# A two-helix minibinder against a STAS domain

The target is a STAS domain-containing protein, possibly represented here by just one domain. All structures and binding outcomes below come from computation, not experiment.

Target sequence: MVTKKISNDEAFTIERHGDVTVITATPALEKLSFRLEEQAADLILEPIRRQDAPLIVFDLSRVNYFGSMFLALLIRTWKLATASGGSMAISGVTARTRELLRVTSLDIVWPIYDTRSEAVAALELD

Starting binder, 65 residues: MTKRELVARRKKNADKIRERFAADDFKDEEEKERYRSFLVLLQGLIVLVEKEIAEDEAAEGLENN

Co-folded model of the target and the binder:
């Protein structure tokens, strides 16, 4: 099951919406951020590596905090997707998350949408 | 935006946050802790891009040789 949870997978879930892959960070991410290393990255990046022109939405609506490892994972995912001819967007940011993206200047790097449905629709039109 | 421009922008933001800490210019403890977390993340991003810049320049040096 796409939503079935295991130790590192409890930090995020992965769903397919047509050609778009939606990765949802969950509140469990805050507890597991120290342990999110190569294993968690492989779980997210492995399916993307298998796709031509991958279309990725990271849904951040469920979290208000994330550590440097998760942020690095977002950047790695974005670089992998764009190197393969695809793209990445962010959806569902809270006010805190939007402030973080603004402070780090990532809000000019990634398109941000209010909902995952809007992000998915935008990426499919491209 | 170039990697060097991004680093400069992030360093300027980090300096502004450090100035806020020195002045204790926060509404409450929650805001202060949030900005402490932001500063940690921002510092990590600066190091990451600086490492990428160094790697790019090393690769350019190999091409010139």
């Amino acid at each position: 099951m796409v939503t079935k949870k295991i130790s590192n997978d409890e930090a995020f879930t992965i769903e397919r919406h047509g050609d778009v892959t939606v990765i949802t960070a969950t509140p469990a991410l805050e507890k597991l951020s120290f342990r999110l290393e190569e294993q968690a990255a492989d779980l997210i990046l492995e399916p993307i590596r298998r796709q031509d022109a991958p279309l990725i939405v990271f849904d951040l609506s469920r979290v208000n905090y994330f550590g440097s490892m998760f942020l690095a994972l977002l950047i790695r995912t974005w670089k992998l997707a764009t190197a393969s001819g695809g793209s990445m967007a962010i959806s569902g940011v809270t006010a805190r998350t939007r402030e973080l993206l603004r402070v780090t200047s990532l809000d000019i790097v990634w398109p941000i949408y209010d909902t995952r449905s809007e992000a998915v629709a935008a990426l499919e039109l491209d | 935006m170039t990697k060097r421009e991004l680093v400069a922008r992030r360093k300027k933001n980090a300096d502004k946050i450090r100035e806020r800490f020195a002045a204790d210019d926060f509404k409450d403890e929650e805001e202060k802790e949030r900005y402490r977390s932001f500063l940690v993340l921002l510092q990590g991003l600066i190091v990451l891009v600086e490492k990428e810049i160094a790697e790019d320049e090393a690769a350019e040096g190999l091409e010139n040789n």

The binder presents two helices to a largely helical site. On helix 1, R9, R10 and N13 hydrogen-bond to target residues V103 to S105. On helix 2, F38, L41, L42 and L45 cover a patch including target L71, L100, V103 and T104. Polar contacts flank this patch: binder E30 pairs with target R96, R34 and Y35 with target E99, and E52 with target K79.

Each mutant is built on and compared with the reference, the best design so far. Mutations always name binder residues.

## 1. V40H, E52M, E57D

This mutant is predicted to perform far worse than the reference, with no reliable binding mode. E52M removes the salt bridge to target K79, while V40 and E57 had no steady target contacts. The cause cannot be assigned from this mutant alone.

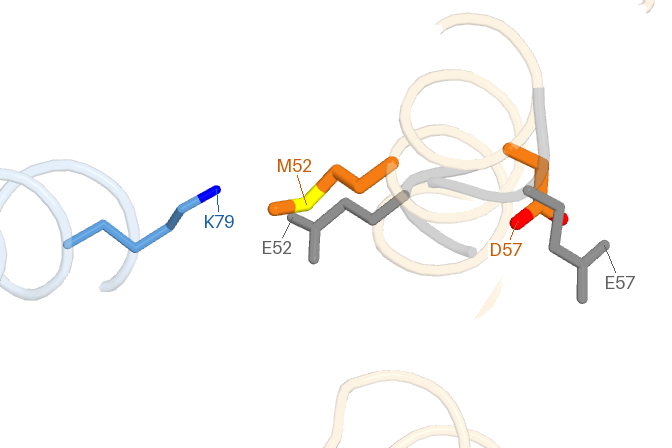
E52M and E57D with target K79, showing old side chains in gray, new ones in orange and target residues in blue. Each close-up shows one of several predicted models, with close polar atoms joined by dashes; the text counts only contacts that most of the models share.

## 2. F38Y, E52M, E57D

With these mutations, predicted recognition improves. Y38 keeps the ring contacts with target E99 and L100, reaches V103 and adds a hydrogen bond to E99. Tyrosine plausibly suits this boundary between charged and nonpolar surface. M52 now lies against target K79, D57 stays clear, and binder L45 gains target L106. All three mutations enter the reference. Since two also appeared in mutant 1, V40H becomes the suspect there.

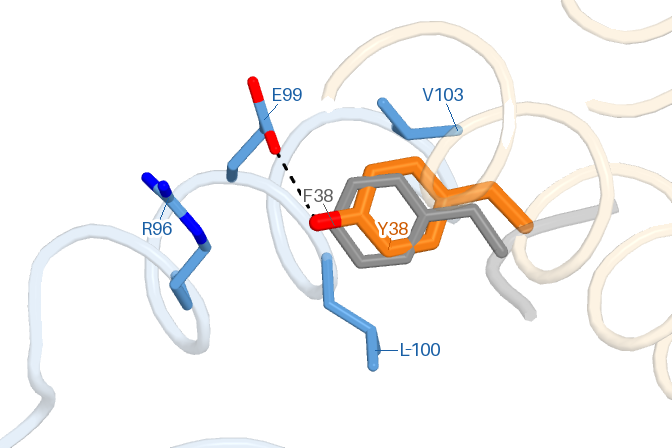
F38Y beside target R96, E99, L100 and V103.

## 3. E19A, Y35Q, L41T

The computed verdict is sharply reduced binding, without a dependable pose. E19 made no steady contact, but Y35 hydrogen-bonded to target E99, and L41 rested on target G67, S68 and L100. Glutamine lacks the ring and threonine is shorter and more polar, so both probably cover less surface.

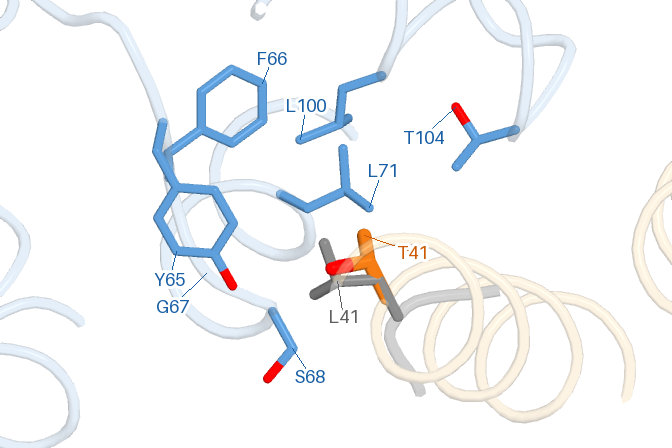
L41T, overlaid on the reference pose, near target G67, S68 and L100.

## 4. R9Y, I17K, L41F

When these mutations are applied, predicted binding drops steeply and the placement becomes uncertain. R9 lay against target I108, and I17 grazed V103. Lysine brings charge near that nonpolar side chain, while a rigid phenylalanine at 41 may crowd target G67 and S68.

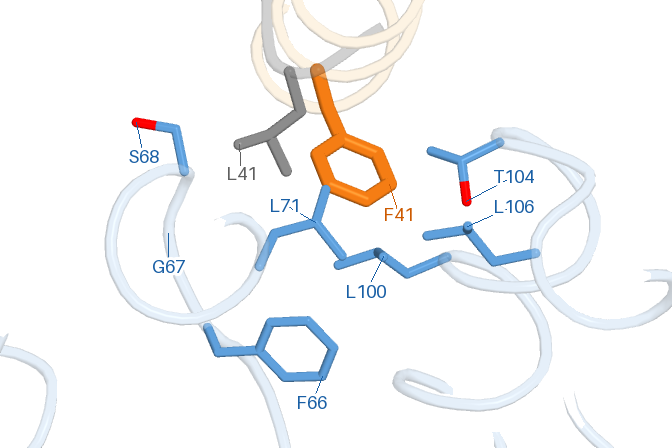
L41F, overlaid on the reference pose, near target G67, S68 and L100.

## 5. D28S, L48N

Against the target, this mutant is expected to perform worse than the reference. Loop position 28 stays out of contact. L48 touched target I75, whereas polar N48 finds no steady partner, and binder L45 loses target L106. Thinner hydrophobic packing may explain the decline in this setting.

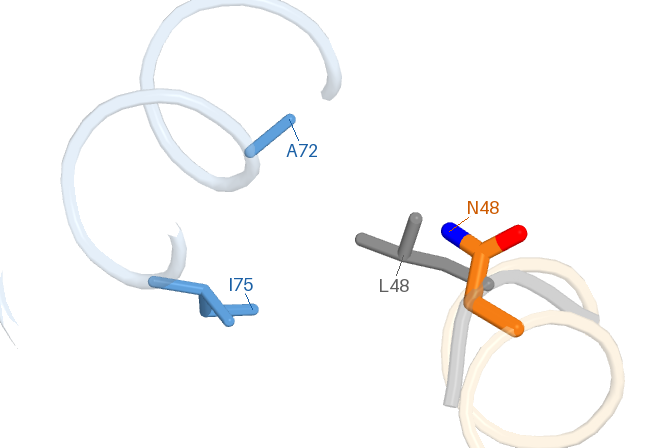
L48N beside target A72 and I75.

## 6. Y35I, D56Q

Should these mutations be made, modelled recognition deteriorates severely, leaving no credible pose. Isoleucine cannot reproduce the hydrogen bond from Y35 to target E99, nor its flat ring surface. D56 had no steady contact, making Y35I the likelier cause.

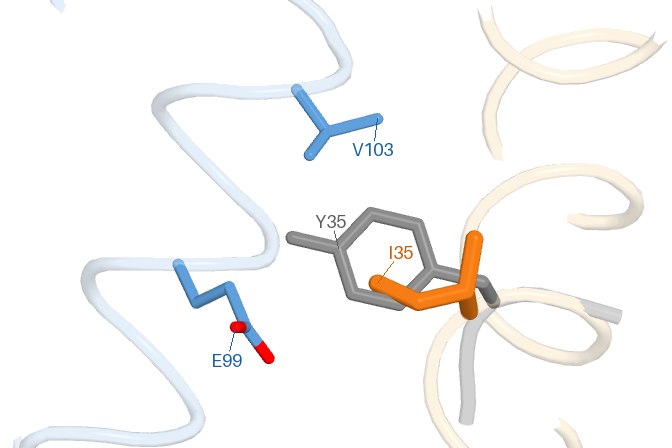
Y35I, overlaid on the reference pose, near target E99 and V103.

## 7. R34T, S37M, D56G

The predicted verdict is much weaker binding, with no trustworthy arrangement. R34 formed a salt bridge with target E99, despite lying close to the like-charged R96, and threonine cannot replace it. Methionine adds bulk where S37 met target Y65, and glycine may loosen the helix at the noncontacting position 56.

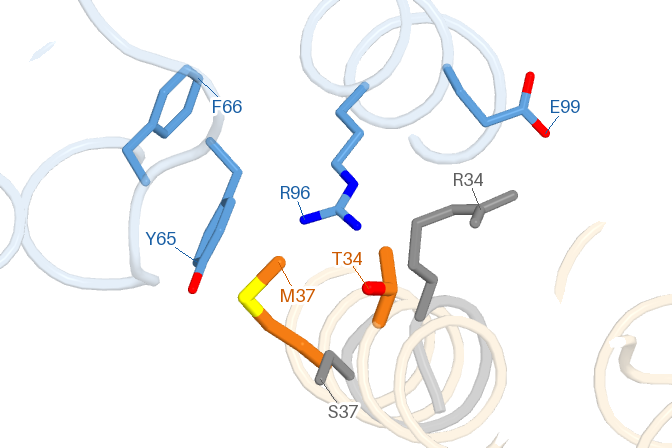
R34T and S37M with target Y65, R96 and E99.

## 8. N13Q, Y35W, L45F

Here predicted binding falls heavily, and docking is unreliable. Every side chain grows at an existing contact: N13 hydrogen-bonded to target S105 and the V103 backbone, Y35 to E99, and L45 sat against T104 and L106. These sites may have little spare room.

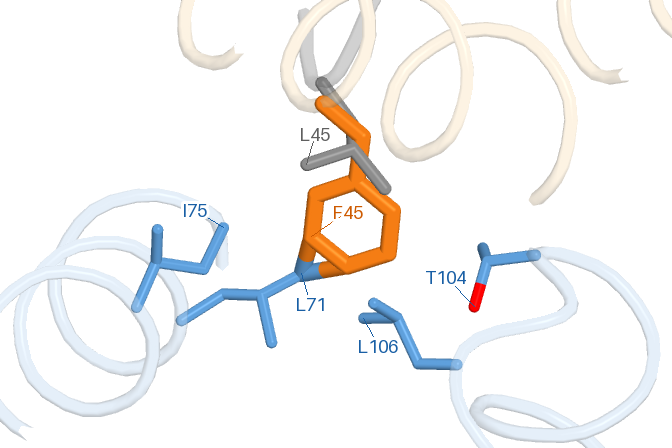
L45F among target L71, I75, T104 and L106.

## 9. Y35R, Y38H

This mutant performs far worse than the reference in the model, which cannot place it with confidence. Both tyrosines hydrogen-bonded to target E99. Arginine could in principle pair with that acid, but histidine probably covers target L100 and V103 less well than Y38.

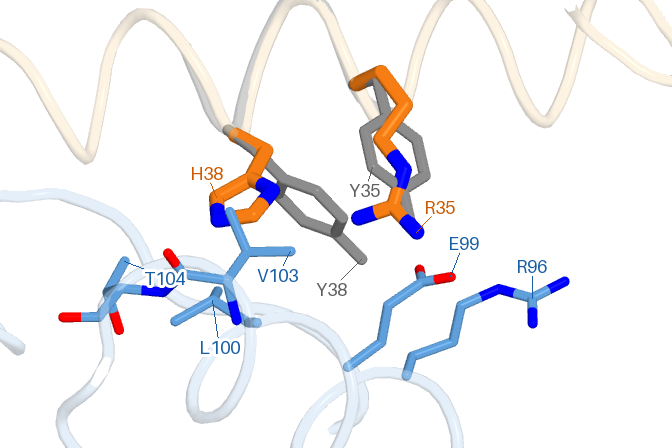
Y38H and Y35R, overlaid on the reference pose, near target E99, L100 and V103.

## 10. R9E, I17V, L48D

With these changes, recognition is predicted to deteriorate greatly, and no firm pose emerges. Acids replace R9 beside target I108 and L48 beside target I75, while I17V trims a marginal contact with V103. Stripping water from carboxylates near nonpolar surface is costly, a plausible explanation.

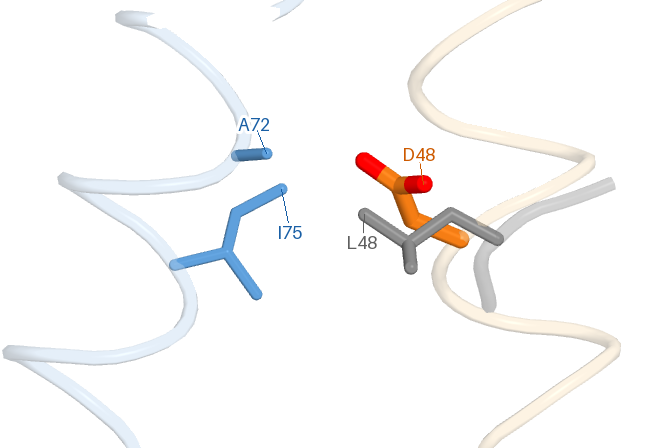
L48D, overlaid on the reference pose, near target A72 and I75.

## 11. N13G, E30N

The modelled verdict is reduced binding. G13 loses the hydrogen bonds to target V103 and S105, and N30 loses the salt bridge to R96. The binder shifts: its R10 takes over those hydrogen bonds, while its R9 leaves target I108 and its R34 leaves R96. The compensation appears incomplete.

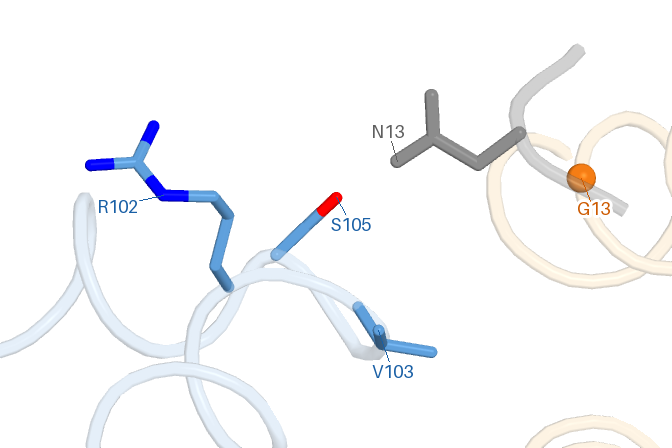
N13G beside target R102, V103 and S105.

## 12. L41F, L42H

Once these mutations are applied, expected binding plunges and the pose is unresolved. Rings replace the leucines that met target G67, S68 and L100 (L41) and T104 (L42). This second setback involving L41F is consistent with crowding, although the polar histidine could also be responsible.

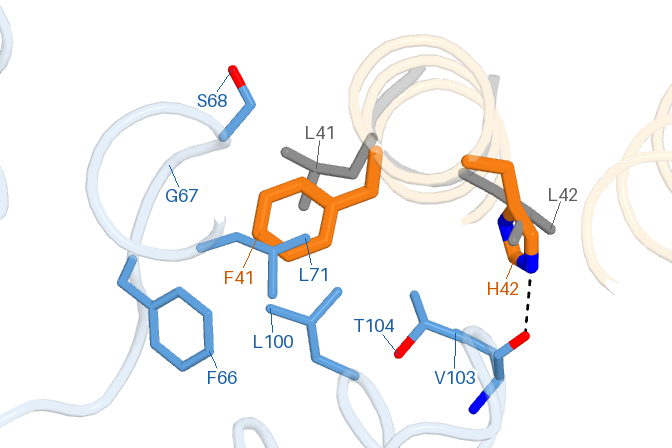
L41F and L42H with target G67, S68, L100 and T104.

## 13. Y38W, L42I, M52G

This mutant is predicted to perform on par with the reference, which is retained. W38 gives up the hydrogen bond to target E99 but lies against R96, E99 and L100. I42 touches both V103 and T104, while G52 loses K79. Binder R34 also loses its salt bridge. New packing may offset the losses, and the Y38 hydrogen bond seems dispensable here.

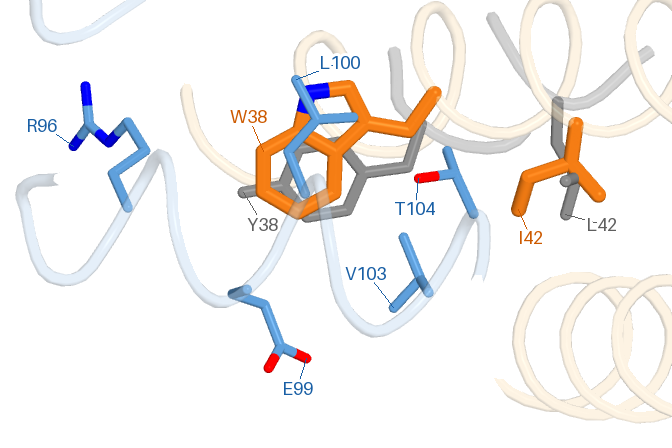
Y38W and L42I with target R96, E99, L100, V103 and T104.

## 14. Y35Q, Y38K, L41T

Should these be introduced, computed recognition worsens drastically, with no convincing placement. Y35Q and L41T recur from mutant 3, and Y38K removes the other ring contacting target E99. A possible lysine salt bridge apparently cannot make up for reduced coverage of target L100 and V103.

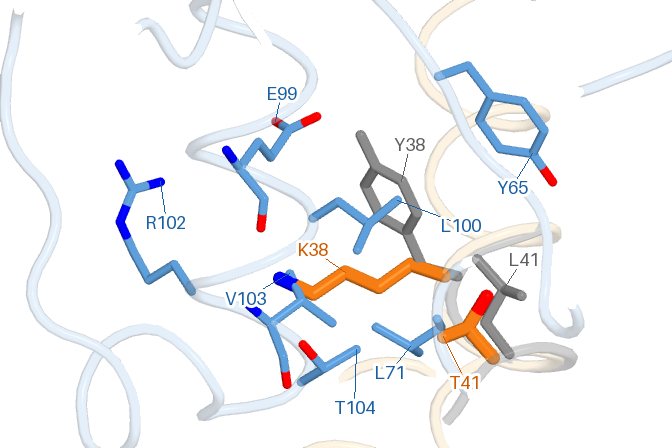
L41T and Y38K, overlaid on the reference pose, near target E99, L100 and V103.

## 15. Y38F, L41M, L48M

The verdict is a large predicted loss of binding. F38 lacks the hydrogen bond to target E99 but keeps its packing and adds Y65. M41 retains the leucine's partners, M48 only brushes target I75, and binder L45 loses L106. These modest contact changes do not explain so large a decline.

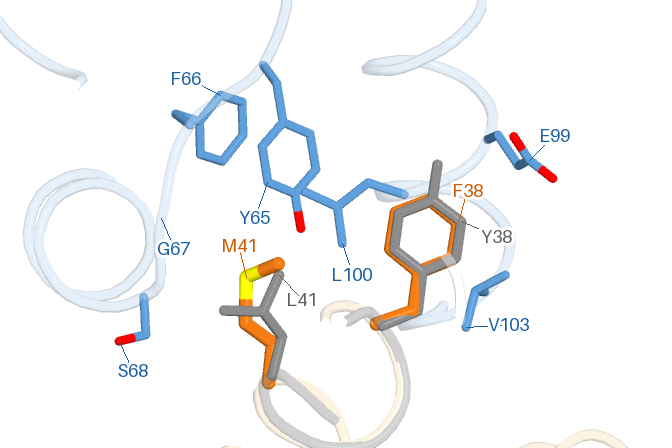
L41M and Y38F with target Y65, G67, S68, E99 and L100.

## 16. E30D, R34Q

With this pair applied, predicted binding goes far down and no pose is well supported. Aspartate shortens the reach toward target R96, and glutamine removes the charge that paired with E99. Mutant 11 kept a pose without E30, so suspicion falls more on R34Q.

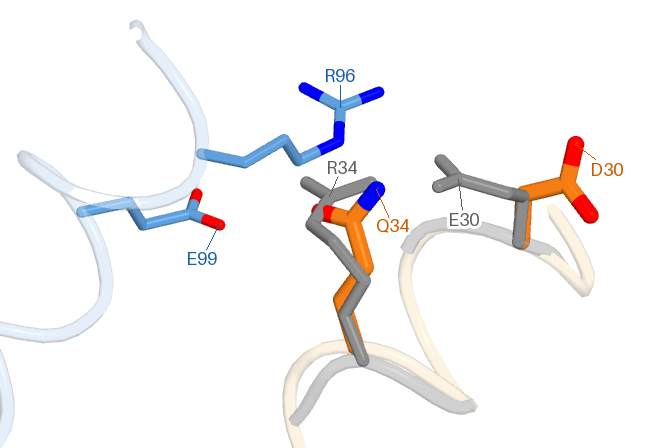
R34Q and E30D, overlaid on the reference pose, near target R96 and E99.

## 17. R10L, L48N

Against the target, this mutant is predicted to perform far better than the reference. L10 trades a hydrogen bond to the target T104 backbone for packing against that residue, and N48 contacts A72 where leucine touched I75. The binder's N-terminus gains contacts: M1 meets target V109 and forms a backbone hydrogen bond to K79, which K3 also touches. Binder Y35 lets go of target E99, and L41 of S68.

Leucine may let helix 1 settle more snugly. Because L48N accompanied a decline in mutant 5, R10L is the likelier contributor, but it is never tested alone. Both mutations pass into the reference.

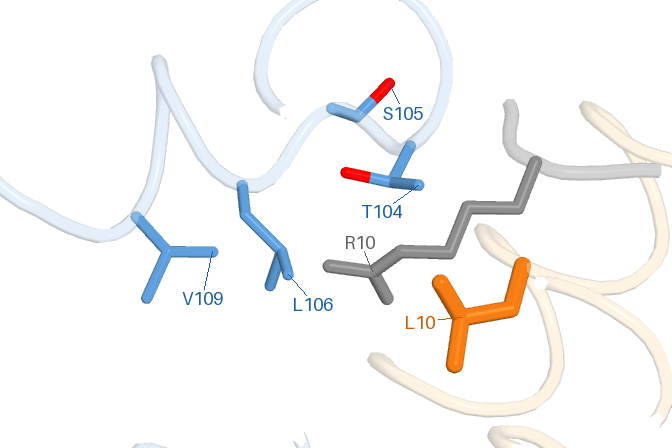
R10L beside target T104, S105, L106 and V109.

## 18. K3L, D28S

With these mutations, predicted recognition continues essentially unaltered, and the reference stands. L3 rests on target K79 as lysine did, suggesting that this contact relies on hydrocarbon rather than charge. S28 remains out of contact. Binder D56 gains a salt bridge to K79 while M1 loses its hydrogen bond there, perhaps an even exchange.

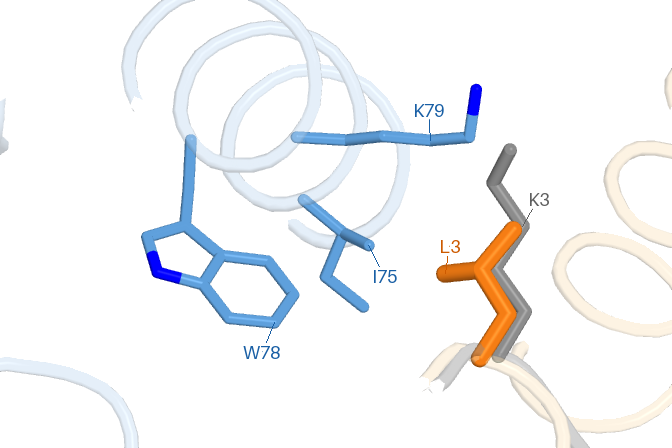
K3L beside target I75, W78 and K79.

## The resulting design

The best design is mutant 17, carrying R10L, F38Y, L48N, E52M and E57D. Its interface is modelled with confidence, and its predicted binding far exceeds that of the start.

Final sequence: MTKRELVARLKKNADKIRERFAADDFKDEEEKERYRSYLVLLQGLIVNVEKMIAEDDAAEGLENN

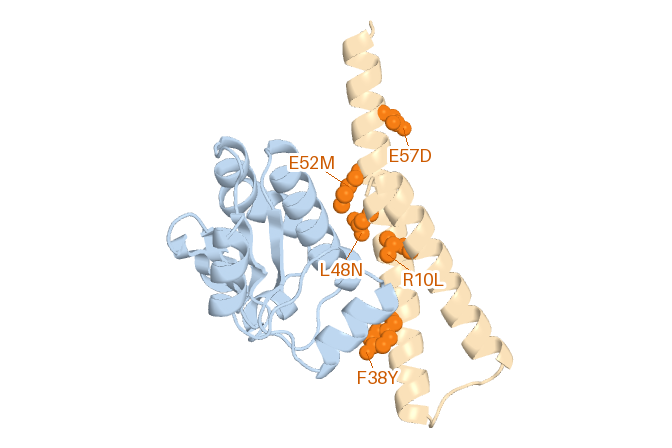
The final complex, with the target pale blue, the binder pale orange and side chains that differ from the start as orange spheres.

## What the target wants

The predictions favor a nonpolar center built from leucine-sized side chains. Binder L41 covers target G67, L71 and L100; L45 covers L71, A72 and I75; and L10 and L42 meet T104. Isoleucine appears tolerable at 42. Binder L6, N48 and M52 extend the packing around target A72 and I75, while M1 and K3 meet K79.

At the edges, the predictions favor arginine at 34 for target E99, tyrosine at 35 against V103, and a large aromatic at 38 spanning E99 and L100. Binder N13 supplies a hydrogen bond to target S105, and E55 a salt bridge to R76.

Since mutations always come in groups, the warnings are inferences. The predictions argue against rings at 41 and 45, threonine at 41, acids at 9 and 48, and replacing R34 or Y35, or exchanging Y38 for histidine or lysine.